The target is a DUF4279 domain-containing protein: MKKDEQIVEIKFFDFEISHQSISKTLDIEPTGFWKKGETYTVGPIGKEKALIRNNSYWGFGVSRITNNSIGELIKEFIETIVTPRINEIKSISDKCHAEFGVVQYVYEGVNPGLHLNKNQIEILNKCGLSLDIDFYVLQEE

The starting binder is a nanobody, numbered sequentially along its chain: QVQLVESGGGLVQAGGSLRLSCAASGSEYTLYVMGWYRQAPGKQRELVAAINLYGQERYADSVKGRFTLSRDNAKNTVYLQMNSLKPEDTAVYYCNVQILGNYWGQGTQVTVSS

Co-folded model of the target and the binder:
């Protein structure tokens, strides 16, 4: 029986400062990044297409496979990662596009939905983070 | 609760080599970022090298070209190959896993004598 995959992350795009400066400011190494102008490949093997990154990206997130609520992960991520760094995140987000990302792959059962309480919303707003949500409900035969 | 088991370290003459390893276990999270930090007496802890699951690497300028970080994803193990060691590399080296917070190994002493 396949468990849900959950991802919670902070992401910055279109910044002019260095990736190292973001990492140093947050005291976090990114889980993913790219530089503007970097070439990347999309598409299936044998039909790859080369594209160019039209922006910069720096992201940090956590991922797990679990039957637990994604609300639990959101709470832990905000408390552990975001809340201690509100001013630092804001200093970056003032000068770029910044997101709090939530991704869930649901393989069995009903889509659990998403709930953020008033305090969580206020923290994200103080950080200058918009909310980006990707929920995928997948069915198995 | 991740557990980190470090090995390697020791005393070596300048110009020599050492290889550190760190195996992580017990995490419910995907271990995207693993690496090494170091702290010399009287100095702040500093990043030495980090590597993610996709093989993207970052090195401190002071070790670039001399140290190589590699990763065995199946074993959740990272290896730091330290070549051309200098007395300035003398420090306690800490394995690091970055998930919800930082997790640290106990540290291993590296001493480079002239």
């Amino acid at each position: 029986m396949k468990k849900d995959e959950q991802i919670v992350e902070i992401k910055f795009f279109d910044f002019e400062i260095s990736h190292q400066s973001i990492s140093k400011t947050l005291d976090i190494e990114p889980t993913g990044f790219w530089k503007k102008g970097e070439t990347y490949t999309v598409g299936p093997i044998g039909k790859e297409k080369a594209l160019i990154r039209n922006n910069s990206y720096w992201g940090f997130g956590v991922s797990r496979i679990t039957n637990n609520s994604i609300g639990e992960l959101i709470k832990e991520f905000i408390e552990t990662i975001v809340t201690p760094r509100i001013n630092e995140i804001k200093s970056i987000s003032d000068k770029c596009h910044a997101e709090f990302g939530v991704v869930q792959y649901v393989y069995e059962g009903v889509n659990p939905g998403l709930h953020l309480n008033k305090n969580q919303i206020e923290i994200l707003n103080k950080c200058g983070l918009s909310l980006d949500i990707d929920f995928y409900v997948l069915q198995e035969e | 609760q991740v557990q980190l088991v470090e090995s390697g370290g020791g005393l070596v003459q300048a110009g020599g080599s050492l290889r550190l390893s760190c195996a992580a276990s017990g995490s419910e999270y995907t271990l995207y970022v693993m690496g090494w930090y170091r702290q010399a007496p009287g100095k702040q802890r500093e990043l030495v090298a980090a590597i993610n699951l996709y093989g993207q690497e970052r090195y401190a300028d002071s070790v670039k070209g001399r140290f190589t970080l590699s990763r065995d994803n199946a074993k959740n193990t990272v290896y730091l190959q330290m070549n051309s060691l200098k007395p300035e590399d003398t420090a306690v080296y800490y394995c690091n896993v970055q998930i919800l917070g930082n997790y640290w190994g106990q540290g291993t002493q590296v001493t480079v004598s002239s």

All structures and binding outcomes here are computed, and none has been measured.

Q: In the first round, would p.Tyr29His + p.Gln98Phe in the binder make the complex more or less stable?

A: Less stable, by prediction, so both changes are dropped. In CDR1, Tyr29 lies against target Val62, Arg64 and Leu73 and hydrogen-bonds to Glu76. Histidine keeps only Arg64, adding a bond to the target's Ser63 backbone. In CDR3, Phe98 reaches target Ile81 but forfeits glutamine's hydrogen bond to the Glu29 backbone. Either loss could matter.

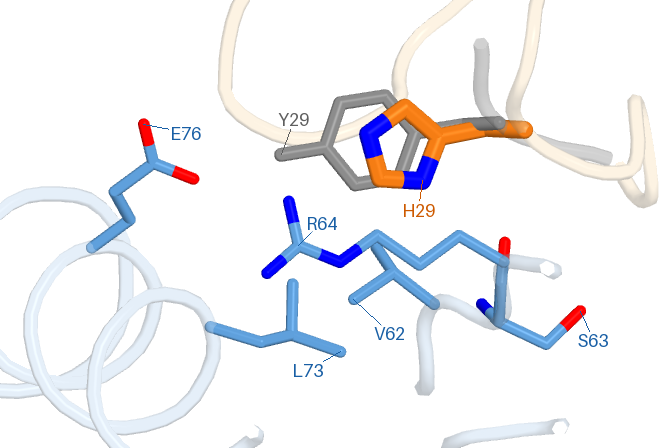
The p.Tyr29His site, with the old side chain gray, the new one orange, and target residues including Val62, Arg64 and Leu73 blue. Only one of the repeated predictions is pictured each time, with dashes for its possible hydrogen bonds; the text counts only contacts that most of the models share.

Q: What is the expected outcome of p.Tyr29Arg?

A: Probably much weaker binding, and tyrosine stays. No reliable binding arrangement emerges. A positive charge plausibly suits neither the target's hydrophobic Val62 and Leu73 nor its like-charged Arg64.

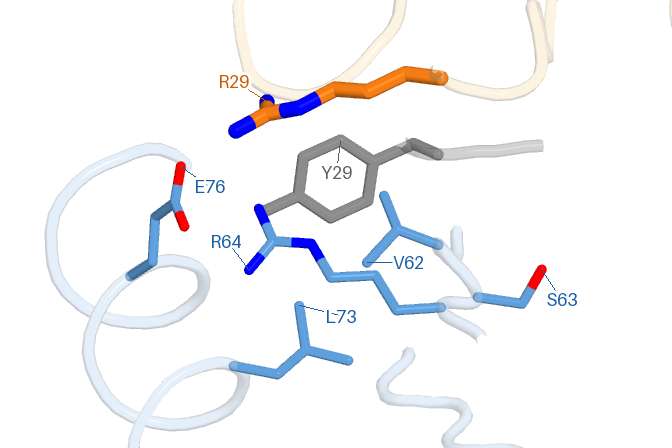
The p.Tyr29Arg site with target Val62, Arg64, Leu73 and Glu76.

Q: Where does p.Thr30Lys + p.Gly101Thr stand against the best design so far?

A: About level in predicted binding, and it is not adopted. Lys30 in CDR1 preserves the backbone hydrogen bond with target Ser63 and adds a salt bridge to Glu5. In CDR3, Thr101 loses glycine's faint contact with target Thr80 and Ile81. The new charge pair brings no evident net gain.

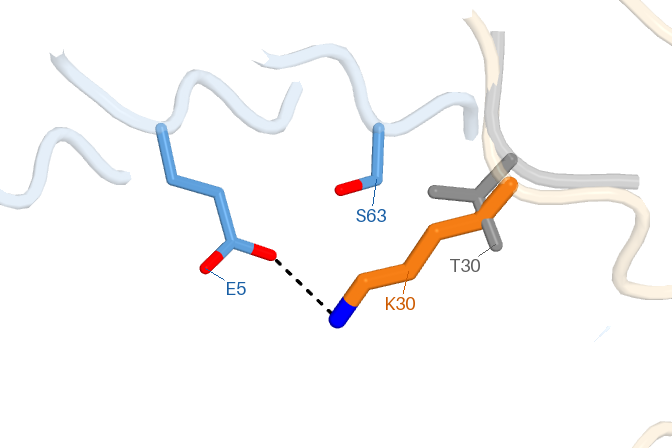
The p.Thr30Lys site with target Glu5 and Ser63.

Q: Can p.Thr30Ser + p.Ala50Gly be regarded as beneficial?

A: No, it is predicted to be detrimental and is discarded. Each change removes a methyl group. Ser30 keeps the backbone bond to target Ser63 but no longer nestles against it, and Gly50 in CDR2 loses touch with target Glu29. The salt bridge from binder Glu28 to target Arg64 also disappears. Small packing contacts may add up here.

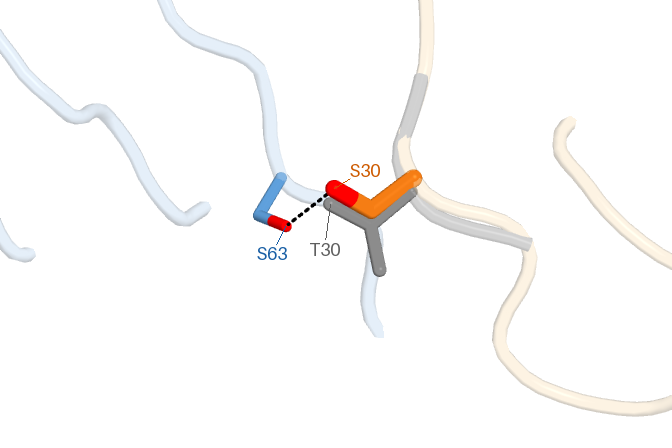
The p.Thr30Ser site with target Ser63.

Q: Does p.Gly101Ser retain, exceed or fall short of the binding of the best design so far?

A: It roughly retains the predicted binding, so glycine stays. Gly101 only grazes target Thr80 and Ile81, and serine, like threonine, finds no lasting contact. This position seems peripheral.

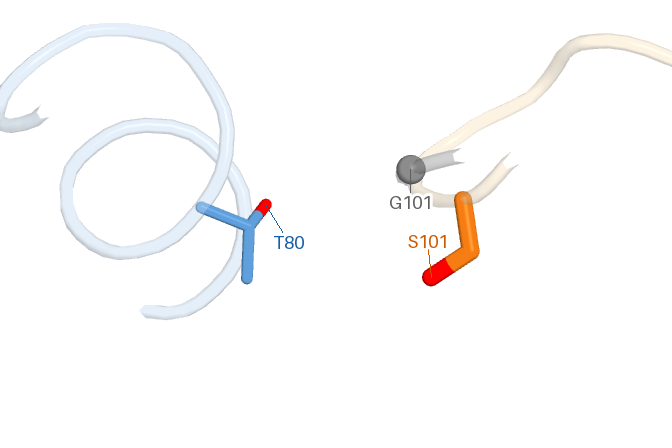
The p.Gly101Ser site with target Thr80.

Q: Would p.Tyr32Phe + p.Arg58Leu make the complex more or less stable?

A: Less stable, as modelled, and neither change is kept. Phe32 in CDR1 preserves tyrosine's contacts with target Thr31 and Ser63. In CDR2, Leu58 trades arginine's salt bridge to target Glu29 for contact with Pro30 and Phe33. The lost bridge is a possible cause, though this round does not isolate it.

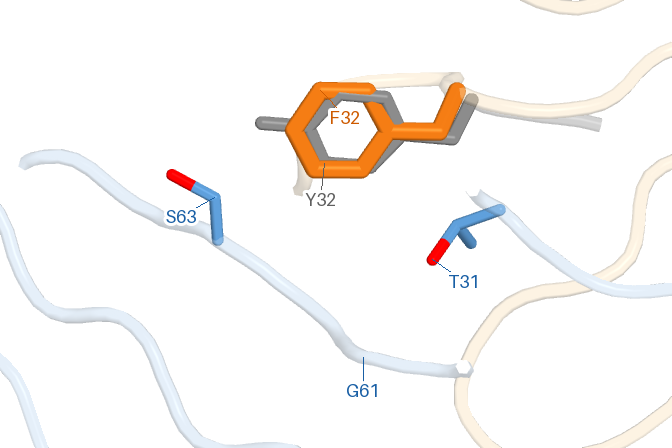
The p.Tyr32Phe site with target Thr31, Gly61 and Ser63.

Q: What outcome is expected from p.Asn52Thr + p.Arg58Lys?

A: Probably greatly diminished binding, so the pair is dropped. Lys58 still forms a salt bridge with target Glu29, but without arginine's close packing. Thr52, also in CDR2, loses asparagine's hydrogen bond to the target's Thr31 backbone, perhaps because its polar group has less reach. Conserving charge is not enough for this pair.

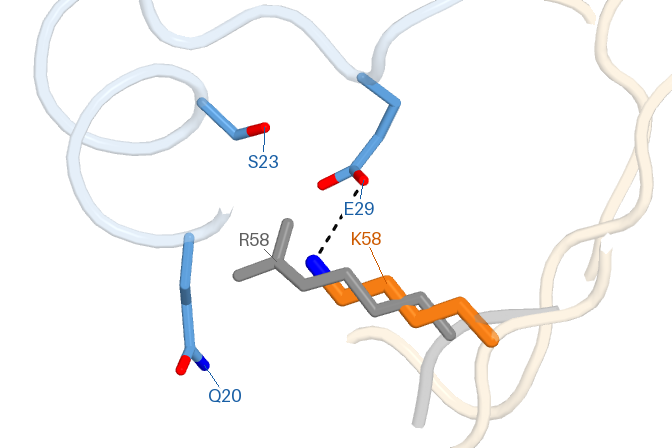
The p.Arg58Lys site with target Gln20, Ser23 and Glu29.

Q: Where does p.Val33Glu stand relative to the best design so far?

A: Far behind in predicted binding, and valine stays. Val33 in CDR1 rests against target Thr31, whereas the variant cannot be placed with confidence. Glutamate may bury a charge at the interface and repel the target's nearby Glu29.

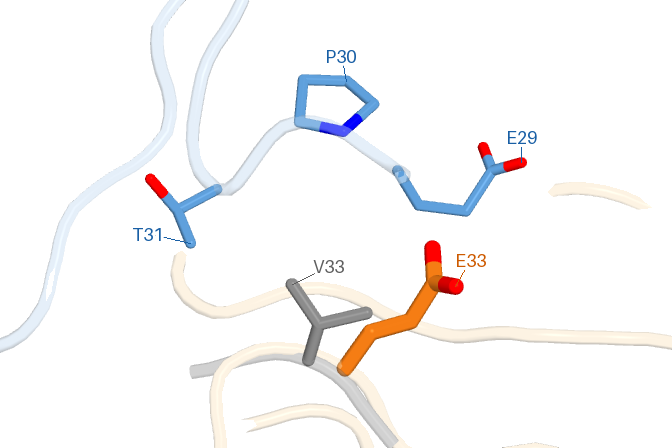
The p.Val33Glu site with target Glu29, Pro30 and Thr31.

Q: Does p.Tyr29Gly help the binder engage the target?

A: No, it is predicted to be very harmful and is rejected. The modelled complex becomes uncertain. Glycine leaves nothing to cover target Val62, Arg64 and Leu73, which suggests that the ring is an important anchor.

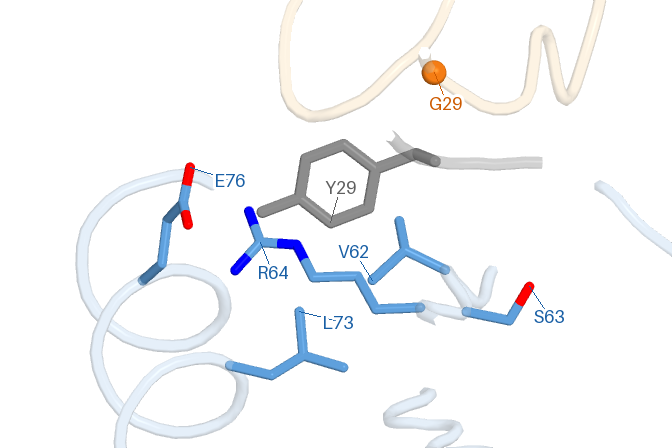
The p.Tyr29Gly site with target Val62, Arg64 and Leu73.

Q: Does p.Gln56Gly + p.Arg58Asn match, exceed or fall short of the best design so far?

A: Its computed binding falls far short, and it is set aside. No dependable complex emerges. In CDR2, glycine removes the side chain that lies against target Phe33 and hydrogen-bonds to its backbone, while neutral Asn58 cannot form a salt bridge with target Glu29. Both may contribute.

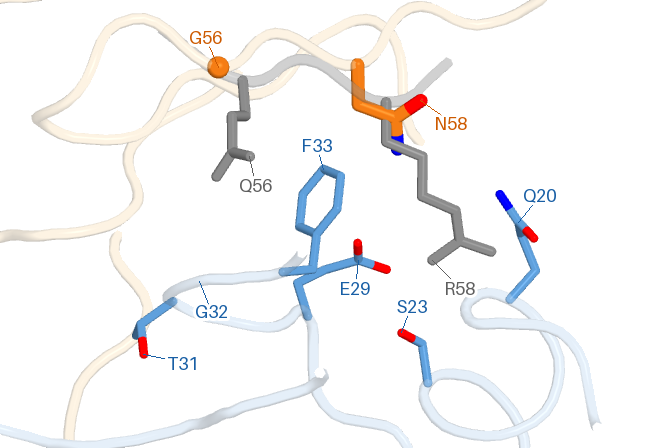
The p.Gln56Gly + p.Arg58Asn sites with target Gln20, Glu29 and Phe33.

Q: With p.Tyr32Leu + p.Arg58Tyr, would the complex be more or less stable?

A: About equally stable in the prediction, so the starting design stands. Leu32 keeps target Thr31 and exchanges Ser63 for Val62. Tyr58 gives up the salt bridge but touches and hydrogen-bonds to target Gln20, while binder framework residue Leu47 meets target Glu29. These gains may offset the loss.

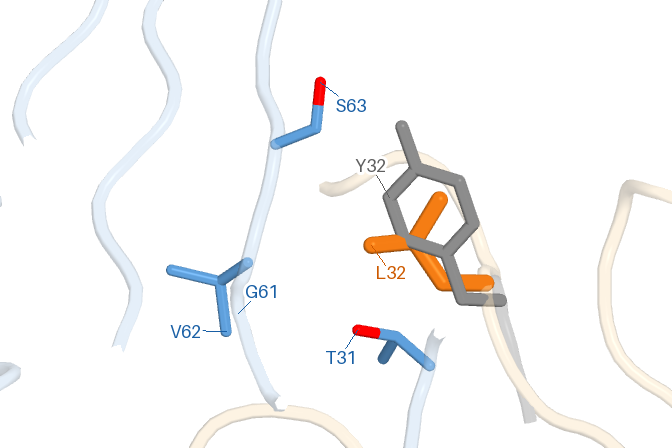
The p.Tyr32Leu site with target Thr31, Val62 and Ser63.

Q: What is the expected effect of p.Tyr29Phe + p.Leu31Phe?

A: Probably improved binding, and this becomes the best design so far. Phe29 still covers target Val62, Arg64 and Leu73 without the hydrogen bond to Glu76, so the ring appears to matter more than the hydroxyl. Binder Glu28 now leans on target Arg64 and binder Leu100 on target Thr80, though binder Thr30 loses its packing with target Ser63. Neither residue at CDR1 position 31 contacts the target steadily, but an effect on loop shape is possible, so the credit cannot be assigned.

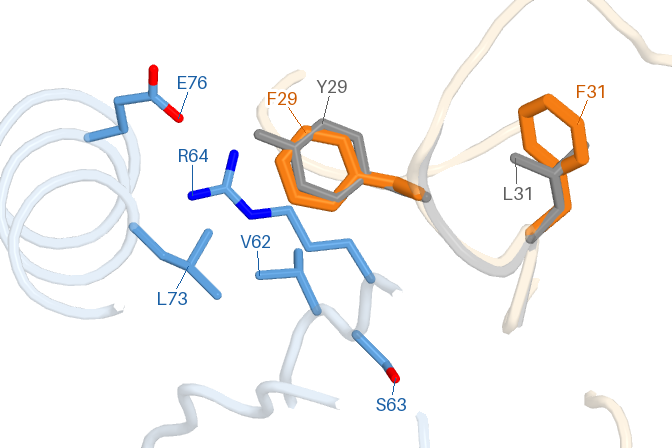
The p.Tyr29Phe + p.Leu31Phe sites with target Val62, Arg64, Leu73 and Glu76.

Q: Where does adding p.Tyr32Trp + p.Gln98Leu leave the binder?

A: Far behind the best design so far in predicted binding, and both changes are dropped. The variant has no trustworthy placement. Tryptophan may be too bulky beside target Thr31 and Ser63, and Leu98 cannot reproduce glutamine's hydrogen bond to the target's Glu29 backbone.

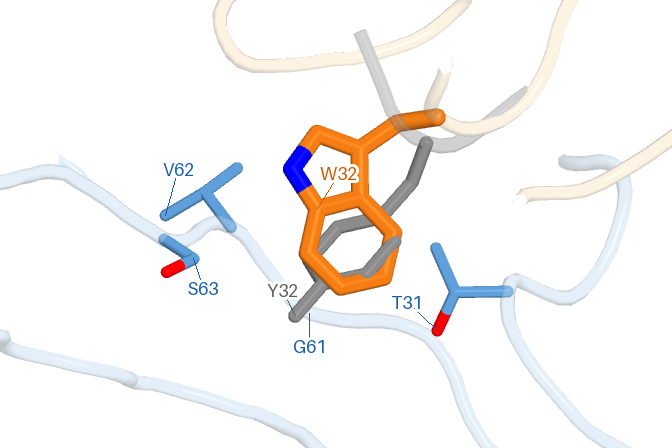
The p.Tyr32Trp change overlaid on the earlier design's pose, with target Thr31, Val62 and Ser63.

Q: Can p.Tyr32Asn be counted as beneficial?

A: Yes, it is predicted to help and is carried forward. The smaller Asn32 keeps target Thr31 and releases Ser63, which gains a hydrogen bond from binder Thr30. Binder Val33 now reaches target Glu29, although binder Arg58 no longer lies closely against it. Removing the ring may let its neighbours settle closer.

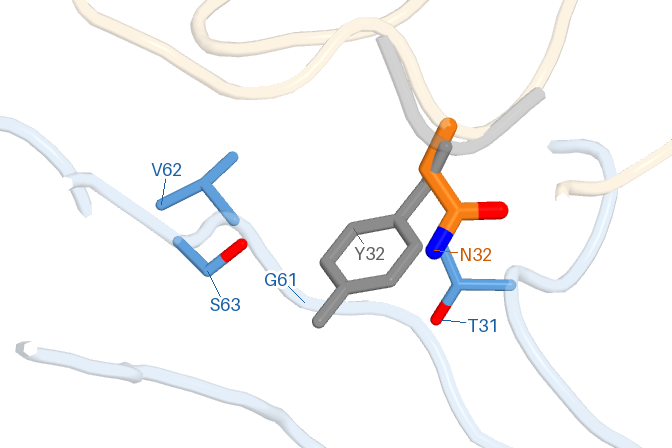
The p.Tyr32Asn site with target Thr31, Val62 and Ser63.

Q: Does p.Ala50Pro retain, exceed or fall short of the binding of the best design so far?

A: It is predicted to exceed it, and proline is kept. By this stage Ala50 only brushes target Glu29, whereas Pro50 sits against it. The ring probably fills a small gap, consistent with the contact lost when glycine occupies this position.

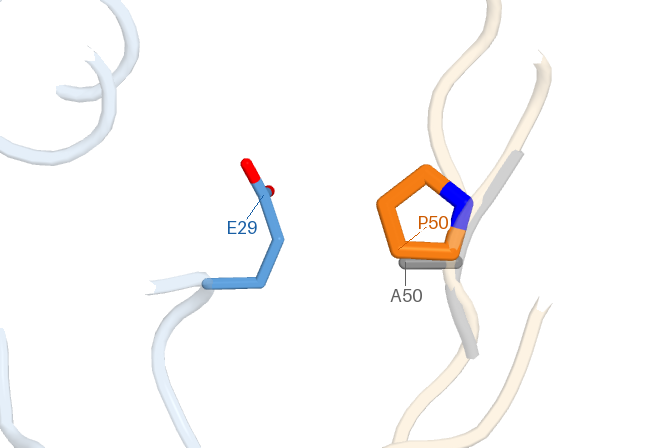
The p.Ala50Pro site with target Glu29.

Q: Which design is best overall?

A: The one carrying p.Tyr29Phe + p.Leu31Phe + p.Tyr32Asn + p.Ala50Pro, whose predicted binding is far better than the starting nanobody's and whose interface is modelled with confidence.

Its sequence is: QVQLVESGGGLVQAGGSLRLSCAASGSEFTFNVMGWYRQAPGKQRELVAPINLYGQERYADSVKGRFTLSRDNAKNTVYLQMNSLKPEDTAVYYCNVQILGNYWGQGTQVTVSS

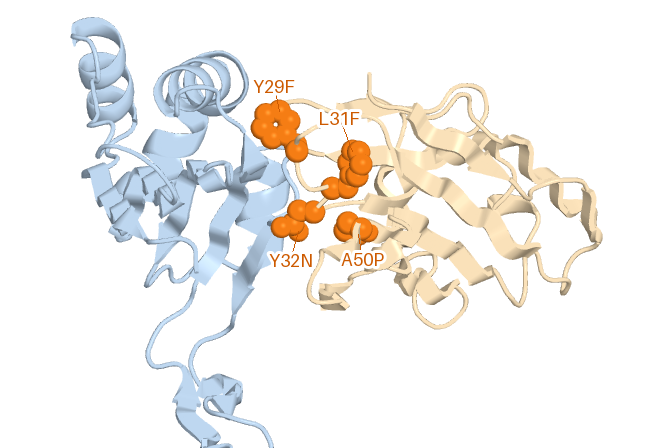
The whole final complex, with the target pale blue, the binder pale orange and the side chains that differ from the start as orange spheres.

Q: What does this target want from a binder?

A: The predictions favor a hydrophobic aromatic ring at binder position 29, covering target Val62, Arg64 and Leu73, with binder Leu100 against target Val62 and Phe77. Around target Glu29 and Thr31, they favor compact, uncharged binder residues: Asn32, Val33 and Pro50.

They also favor keeping hydrogen bonds to the target's backbone, made by the binder's Thr30 main chain and by Asn52, Gln56 and Gln98, although these positions are changed only in pairs. Binder Glu28 and Arg58 supply salt bridges to target Arg64 and Glu29 respectively, with Tyr58 tolerated alongside Leu32. Binder position 101 accepts serine and seems to matter little.

In the binder, the predictions argue against arginine or glycine at 29 and glutamate at 33. Less certainly, they discourage extra bulk at 32, hydrophobic replacements at 98 and trimming the CDR2 side chains that reach the target.